# Shaping an antibody Fv against a DUF4902 protein

The target is a DUF4902 domain-containing protein from Sphingomonadaceae: MRSHLEFRSGALRDPPATALRGELLARQLMIGLPAQGYRIKNVVAEDWGWCVAVDNPGFALWIGCGALVGHDDGHLCFIHPSKPRLWTWMGRVDARETVDRLASALESCIRRSGVAHHLRWWSEEEVKAGRR

The starting Fv, with VH and VL each numbered sequentially, is: VH: QVQLTESGPGLVAPSQSLSITCTVSGFDLIYYAVHWVRQPPGKGLEWLVVIYMLNLKAYNSALKSRLSISKDNSKSQVFLKMNSLQTDDTAMYYCARLGLHVYWGQGTTLTVSS VL: DIELTQSPATLSVTPGDSVSLSCRASQSIYSHLHWYQQKSHESPRLLIKYASQLVSGIPSRFSGSGSGTDFTLSINSVETEDFGMYFCQQDKSDPWTFGGGTKLEIK

Co-folded model of the target and the binder:
């Protein structure tokens, strides 16, 4: 299941004075995700950047927008949930199809926002095991 | 609630290696970086190393040759190793989540002495 | 590496005095400067983030100012609980760095 996306883009580079990186990327998602039928629930600051929450029946669904360390034009997105199945008030639910559709929508927003390169998806298993 | 807890050896002889474990709860290491910071007795804070959510790492330039960091995301643990200990490596060692919200562990004391 | 120089090293004051602590960066860090307080035998506590943003729960007598290379932490009417160490820290670039600290002590 796609969990984390790293990529490079000069078009999405935040100005050097930006306090919390990932703002331009989050703004791009605020335009691109509604165009694909998602409703933005809220956008809030987090340690790593900006959290873009979308409406979703049954469980919380959001995209984190941050910086890829070591690169001024480096970007990191990640999707919650990262696990294929969740416990909810209605019992255990399967998140795989919902997350996969959001991951495809996210990648589409990034490719349309400017020149993006070095796109790499990480599964939860790859993130847990670390970069090879 | 976010917590970080350090666990280390307390006393180590010179030239040996330090290994300290940071155990975290209330957040997932796939979404947050963890930092190590030390403080020699009566002295200031010295940033040591960070491990980012995709295992990218950055090191204090003066200590890079002696430091390593790793994590086990499924156990919620971060591991610090420092080789070739000297008496001036005696300090309080903290793990921390440093960002918009800041969380420090309570620290663990390392004494390097014969 | 970005070097942070704090001054003065020690500041002796009477409760009720107002004080200013300086932090100077070796190159521009824009507003990526944070202020911590540390009392004896405690972990550091964040007071000010991004040069001037007061952290929730921190008393309003604390304030921060500056950008670029010169930064100031101000305490209006020091209280007895404010004595301790103060550190500035930058996160503009890796490696992250702390200033050497200012000790605020009772006269």
């Amino acid at each position: 299941m796609r969990s984390h996306l790293e990529f490079r883009s000069g078009a999405l580079r935040d100005p050097p004075a930006t306090a919390l990186r990932g703002e331009l990327l989050a703004r791009q998602l605020m335009i691109g995700l509604p165009a694909q039928g998602y409703r933005i629930k809220n956008v809030v600051a987090e340690d790593w950047g900006w959290c873009v929450a979308v409406d979703n029946p049954g469980f919380a669904l959001w995209i984190g927008c941050g910086a890829l360390v070591g690169h001024d034009d480096g970007h990191l997105c990640f999707i919650h949930p990262s696990k294929p199945r969740l416990w909810t008030w209605m019992g255990r639910v399967d998140a795989r199809e919902t997350v996969d559709r959001l991951a495809s929508a996210l990648e589409s927003c990034i490719r349309r926002s400017g020149v993006a390169h070095h796109l790499r998806w990480w599964s939860e298993e790859e993130v847990k095991a670390g970069r090879r | 609630q976010v917590q970080l807890t350090e666990s280390g050896p307390g006393l180590v002889a010179p030239s040996q290696s330090l290994s300290i474990t940071c155990t975290v709860s209330g957040f997932d290491l796939i979404y947050y970086a963890v930092h190590w910071v030390r403080q020699p007795p009566g002295k200031g804070l010295e940033w040591l190393v960070v491990i980012y959510m995709l295992n990218l790492k950055a090191y204090n330039s003066a200590l890079k040759s002696r430091l390593s960091i790793s994590k086990d995301n499924s156990k919620s643990q971060v591991f610090l190793k420092m080789n070739s200990l000297q008496t001036d490596d005696t300090a309080m060692y903290y793990c921390a989540r440093l960002g918009l919200h800041v969380y420090w562990g309570q620290g663990t004391t390392l004494t390097v002495s014969s | 590496d970005i070097e942070l120089t704090q001054s003065p090293a020690t500041l002796s004051v009477t409760p009720g005095d107002s004080v200013s602590l300086s932090c100077r960066a070796s190159q521009s860090i824009y507003s990526h400067l944070h202020w911590y307080q540390q009392k004896s035998h405690e972990s550091p506590r964040l007071l000010i983030k991004y040069a001037s943003q007061l952290v929730s729960g921190i008393p309003s007598r604390f304030s921060g100012s500056g950008s670029g290379t010169d930064f100031t932490l101000s305490i209006n009417s020091v209280e007895t609980e404010d004595f301790g160490m103060y550190f500035c820290q930058q996160d503009k670039s890796d490696p992250w760095t702390f200033g050497g600290g200012t000790k605020l002590e009772i006269k």

All structures and outcomes here are computed rather than measured, and each gain or loss reflects how a structure prediction model rates a variant's interface.

## CDR-H2 and CDR-L1

The first variant combines VH N55F/VL H32N. VH Asn55 rests against target Gly130, while VL His32 touches target Ala19 and hydrogen-bonds to the backbone of Thr18. The result is a large predicted gain, and this becomes the working design. VH Phe55 spreads across target Lys128, Ala129 and Gly130, VL Asn32 bonds to the Ala19 backbone, and VL Lys92 takes over the bond to Thr18. Broader packing and rearranged hydrogen bonds may both help, but their contributions cannot be separated.

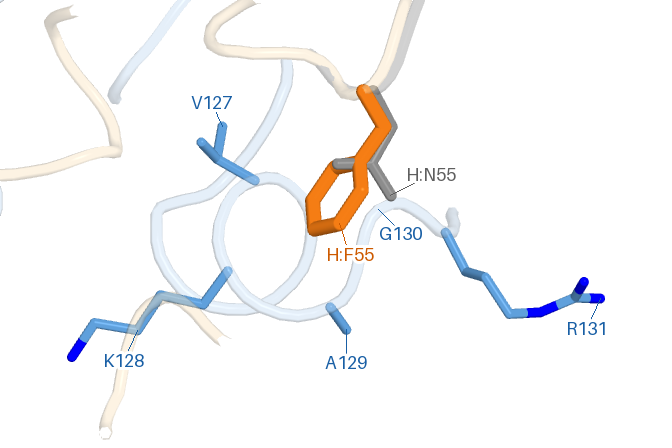
VH N55F beside target Val127 to Arg131, with the old side chain gray, the new one orange and target residues blue. Here and below, any dashes link polar atoms that lie close in one sampled model; the text goes by what most predictions agree on, which may be fewer bonds.

Next, VL N32F replaces the asparagine bonded to the backbone of target Ala19. The calculation strongly disfavors it, so VL Asn32 stays. No reliable pose emerges, but phenylalanine has no polar side-chain group for that bond and may crowd the target loop.

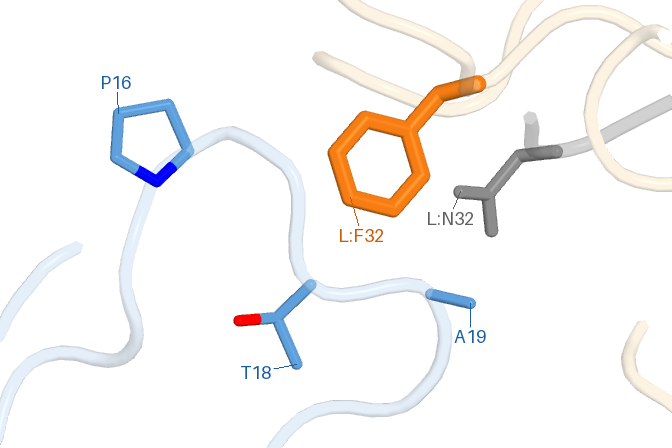
VL N32F with target Pro16, Thr18 and Ala19.

VH L54F alters a leucine seated among target His4, Leu76, Trp122 and Val127. The modelled interaction gets weaker, and the leucine is kept. VH Phe54 reaches target Phe78 and bonds through its backbone to Arg132, but loses Trp122. Meanwhile, VH Ile30 and VH Tyr31 lose contacts with target His4, suggesting that the ring fits only at its neighbors' expense.

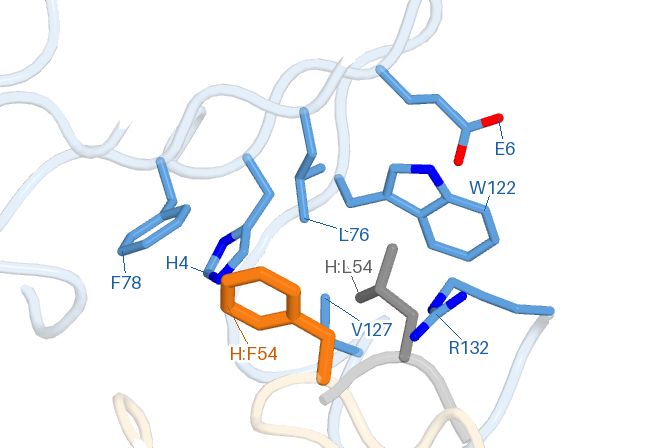
VH L54F among target His4, Leu76, Phe78, Trp122, Val127 and Arg132.

## Acidic patches and the interface rim

VH Y32I/H101V changes two residues near an acidic target loop. VH Tyr32 hydrogen-bonds to target Glu46 and lies against Asp47 and Trp48, while VH His101 only grazes Asp47. The predicted loss is large, and the pair is dropped. The complex cannot be placed with confidence. Aliphatic side chains plausibly make poor partners for these carboxylates, though either change could be responsible.

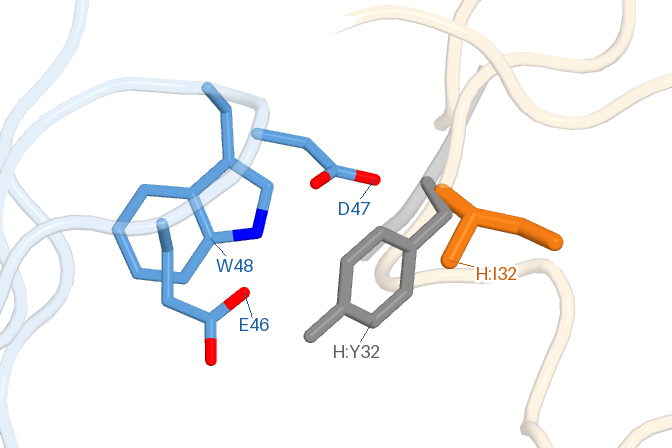
VH Y32I, laid onto the earlier design's pose, with target Glu46, Asp47 and Trp48.

VH L56R puts a long, positive side chain in place of a leucine that touches only target Val69. It is favored by the calculation and joins the working design. The arginine lies along target Leu68 and Val69, bonds to the Val69 backbone and forms a salt bridge with Glu6. Its hydrocarbon stem probably preserves the packing while its charged tip finds partners that leucine cannot use.

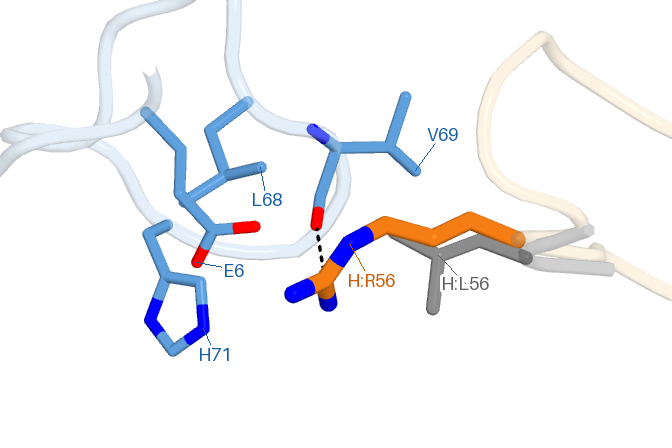
VH L56R with target Glu6, Leu68, Val69 and His71.

In CDR-L2, VL S52N replaces a serine with no persistent target contact. The modelled interaction is essentially unchanged, and the serine stays. Asparagine also finds no steady partner, presumably because the position is too far from the target.

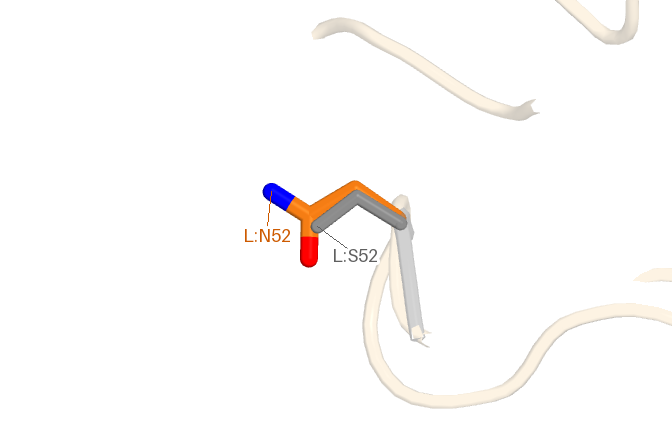
VL S52N, with no target residue near enough to draw.

The next variant is VH I30L/VL Y30N. VH Ile30 touches target Val127 and bonds through its backbone to His4, while VL Tyr30 covers target Pro16 and Ala17. A large predicted loss follows, and neither change is kept. Without a trustworthy pose the cause is uncertain. Losing an aromatic ring against proline is one candidate, and altered branching beside target Val127 is another.

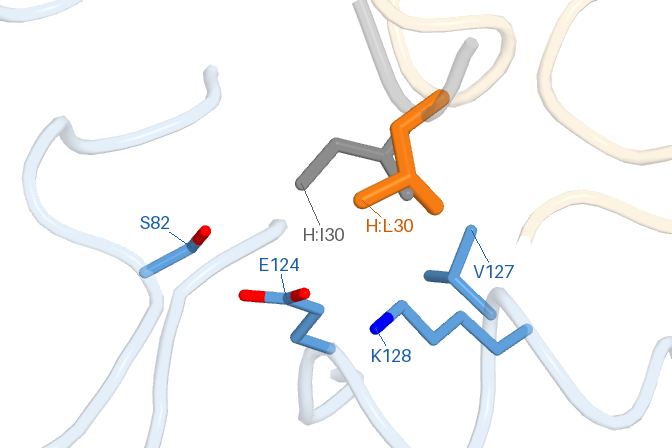
VH I30L near target Ser82, Glu124, Val127 and Lys128.

## CDR-H2 and the CDR3 loops

VH F55G/R56Q exchanges the ring lying over target Lys128 to Gly130 and the arginine engaging target Glu6, Leu68 and Val69. The modelled interaction gets much weaker, so the working design stands. VH Gly55 makes no lasting contact, and VH Gln56 touches only target Val69. Lost packing and the missing salt bridge may both contribute, as may a new close approach between the negative charges of VH Asp28 and target Glu124.

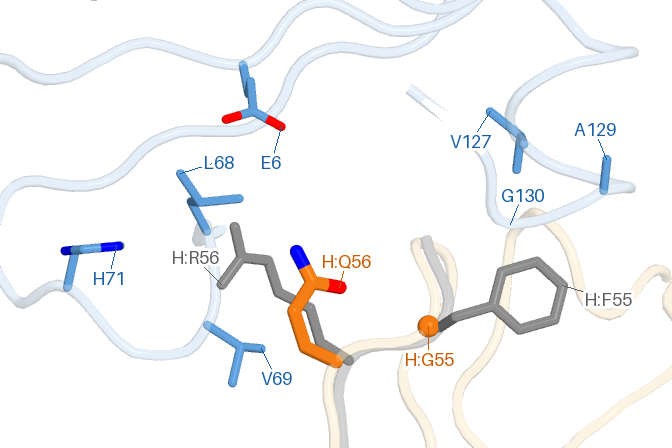
VH F55G/R56Q with target Glu6, Leu68, Val69, Ala129 and Gly130.

In CDR-H3, VH G99R adds a side chain where glycine just brushes target Asp47. This brings a predicted gain and is carried forward. VH Arg99 presses against Asp47, and VH His101 gains a backbone bond to the same residue. VH Tyr31 and VH Tyr32 add packing against target Trp48 and Glu46, respectively, although VH Tyr31 and VH Leu100 each lose a backbone bond. The likely benefit is a closer fit and a positive charge beside the acidic loop, even without a new salt bridge.

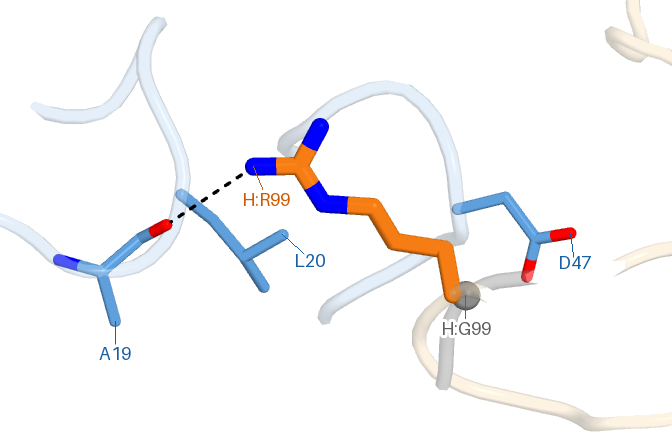
VH G99R with target Ala19, Leu20 and Asp47.

VH R99T/VL K92E replaces that arginine on target Asp47, along with a lysine that bonds to the backbones of target Pro16 and Thr18. The calculation heavily disfavors the pair, and both basic residues stay. The binding geometry is unresolved. Chemically, threonine gives up the charge near Asp47, and glutamate cannot donate hydrogen bonds as lysine does, so either could matter.

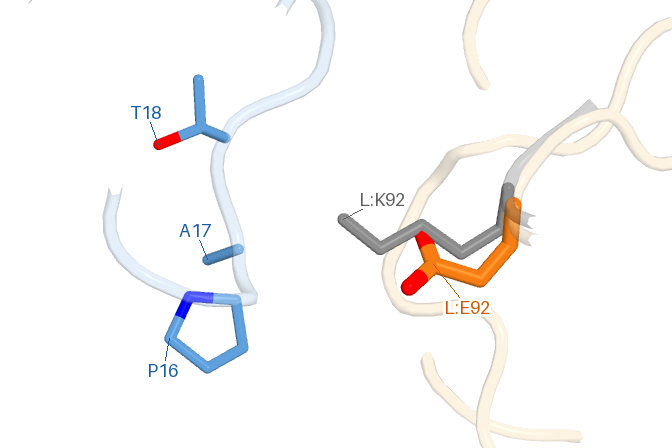
VL K92E, laid onto the earlier design's pose, with target Pro16, Ala17 and Thr18.

VH M53K/R56N returns to CDR-H2. VH Met53 nestles against target Trp48, Leu76 and Phe78. VH Arg56 still touches target Leu68 and Val69, but its polar partner is now His71. The modelled interaction weakens, and the variant is set aside. VH Lys53 retains only target Phe78, VH Asn56 scarcely reaches Val69, and CDR-H1 loses contacts with His4. A charge on a hydrophobic patch and a shorter reach are both plausible costs.

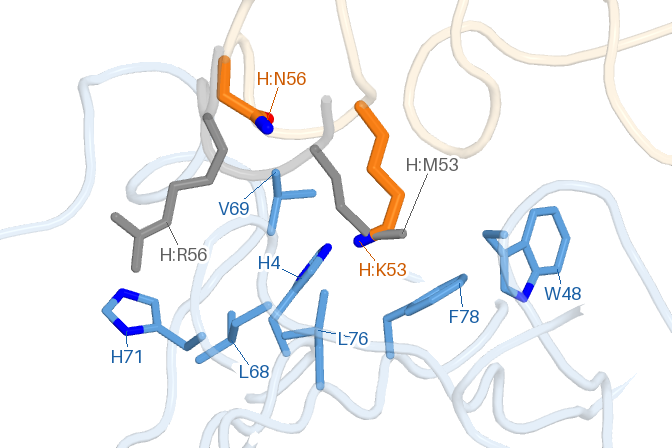
VH M53K/R56N with target Trp48, Leu68, Val69, His71, Leu76 and Phe78.

VH F55G/R99K removes the ring on target Lys128 to Gly130 and swaps the arginine on target Asp47 for lysine. The predicted loss is large, so the working design is retained. VH Lys99 still meets Asp47, whereas VH Gly55 has no stable partner. Contacts with target His4 are lost, and VH Asp28 again nears target Glu124. This shared pattern casts suspicion on the glycine, though neither variant containing it isolates its effect.

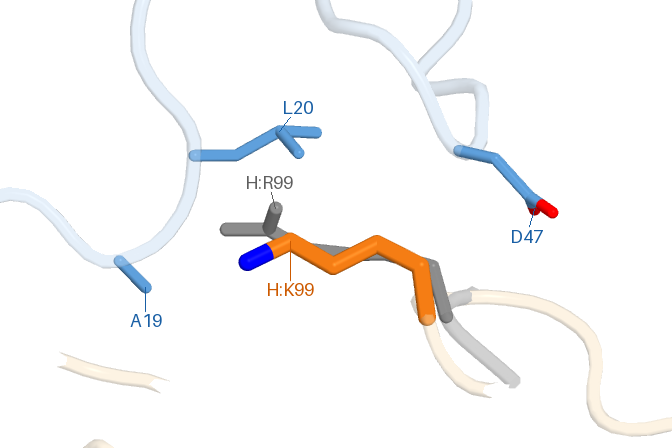
VH R99K with target Ala19, Leu20 and Asp47.

## The surface around target His4

VH L54I shifts the branch point of the side chain that sits among target His4, Leu76, Trp122 and Val127. It is disfavored by the calculation, and leucine remains. Isoleucine misses target Leu76, and CDR-H1 loses some packing against target Trp48 and Glu46. Since the two side chains are isomers, shape is the likely explanation.

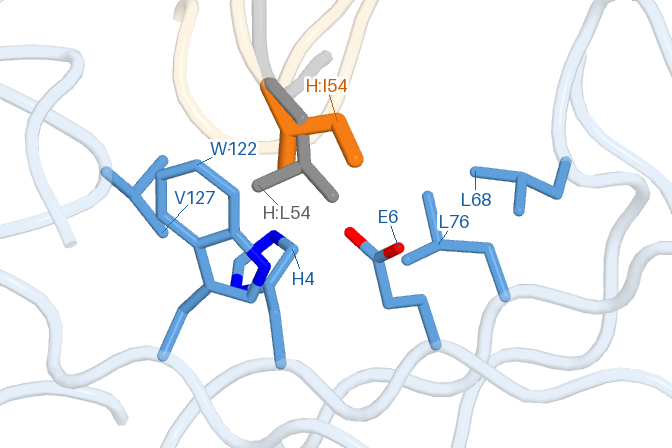
VH L54I among target His4, Leu76, Trp122 and Val127.

VH L54W puts an indole in place of the same leucine, within the same cluster of target residues. The modelled interaction becomes far weaker, and the change is discarded. Tryptophan keeps leucine's partners and adds target Leu5, yet VH Ile30 loses its bond to His4, and VH Tyr31 its packing on His4 and Trp48. As with phenylalanine, extra bulk appears to displace CDR-H1.

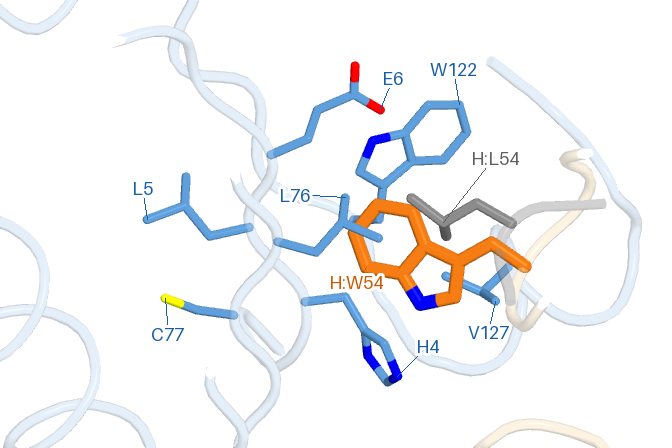
VH L54W among target His4, Leu5, Leu76, Trp122 and Val127.

VH Y31E/L100N involves two heavy-chain loops. VH Tyr31 touches target His4, Trp48, Trp62, Phe78 and His80 and bonds to the Ile79 backbone, while VH Leu100 rests on target Ala45 and Glu46. The outcome is a large predicted loss, and neither change is adopted. VH Glu31 only skims the aromatic cluster, and VH Asn100 shifts to target Glu46 and Asp47. A carboxylate is probably a poor substitute for a ring here, though the other change may share the cost.

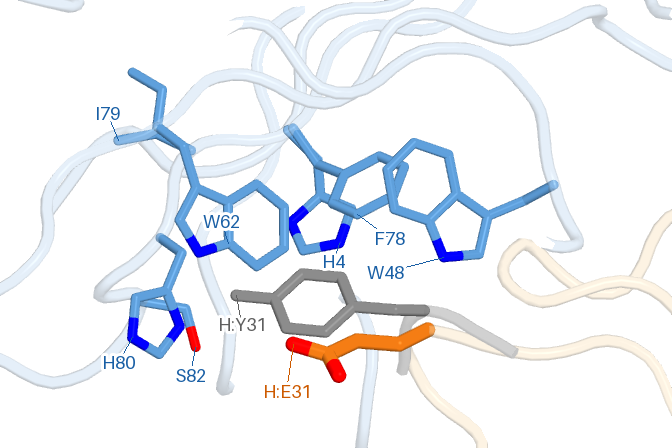
VH Y31E with target His4, Trp48, Trp62, Phe78, Ile79 and His80.

## The whole interface

The best design overall carries VH N55F/L56R/G99R and VL H32N, a large predicted gain over the start: VH: QVQLTESGPGLVAPSQSLSITCTVSGFDLIYYAVHWVRQPPGKGLEWLVVIYMLFRKAYNSALKSRLSISKDNSKSQVFLKMNSLQTDDTAMYYCARLRLHVYWGQGTTLTVSS VL: DIELTQSPATLSVTPGDSVSLSCRASQSIYSNLHWYQQKSHESPRLLIKYASQLVSGIPSRFSGSGSGTDFTLSINSVETEDFGMYFCQQDKSDPWTFGGGTKLEIK

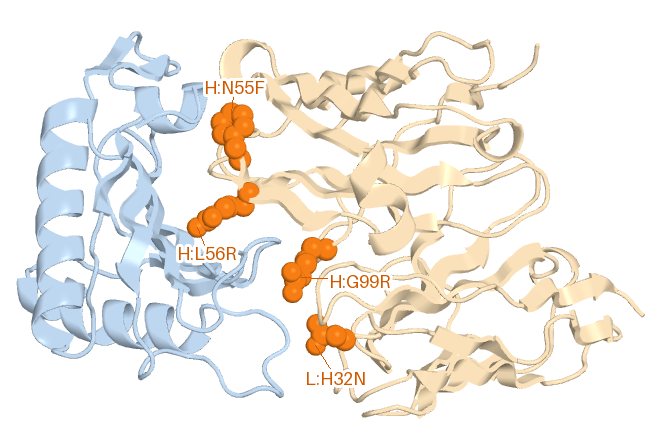
The final complex, with the target pale blue, the binder pale orange and side chains that differ from the start as orange spheres.

The predictions favor a closely fitted hydrophobic center: tyrosine at VH 31 in the target's aromatic cluster, methionine at VH 53 against target Leu76 and Phe78, and leucine at VH 54. The leucine has the most direct support, since isoleucine, phenylalanine and tryptophan are each disfavored alone. Phenylalanine at VH 55 appears to extend the packing, although its evidence comes only from paired changes.

Around this center, the calculation prefers arginine at VH 56 and VH 99. The target's Glu46 and Asp47 are also met by a hydrogen bond from VH Tyr32 and a salt bridge from VH Arg97. The target loop from Pro16 to Ala19 seems to suit an aromatic ring at VL 30 and hydrogen-bond donors such as VL Asn32 and VL Lys92.

The predictions argue against extra bulk or different branching at VH 54, and against phenylalanine at VL 32. Less directly, they discourage glycine at VH 55, charges in the hydrophobic center and removal of the surrounding basic residues. A new contact is not expected to help if it pulls CDR-H1 away from target His4.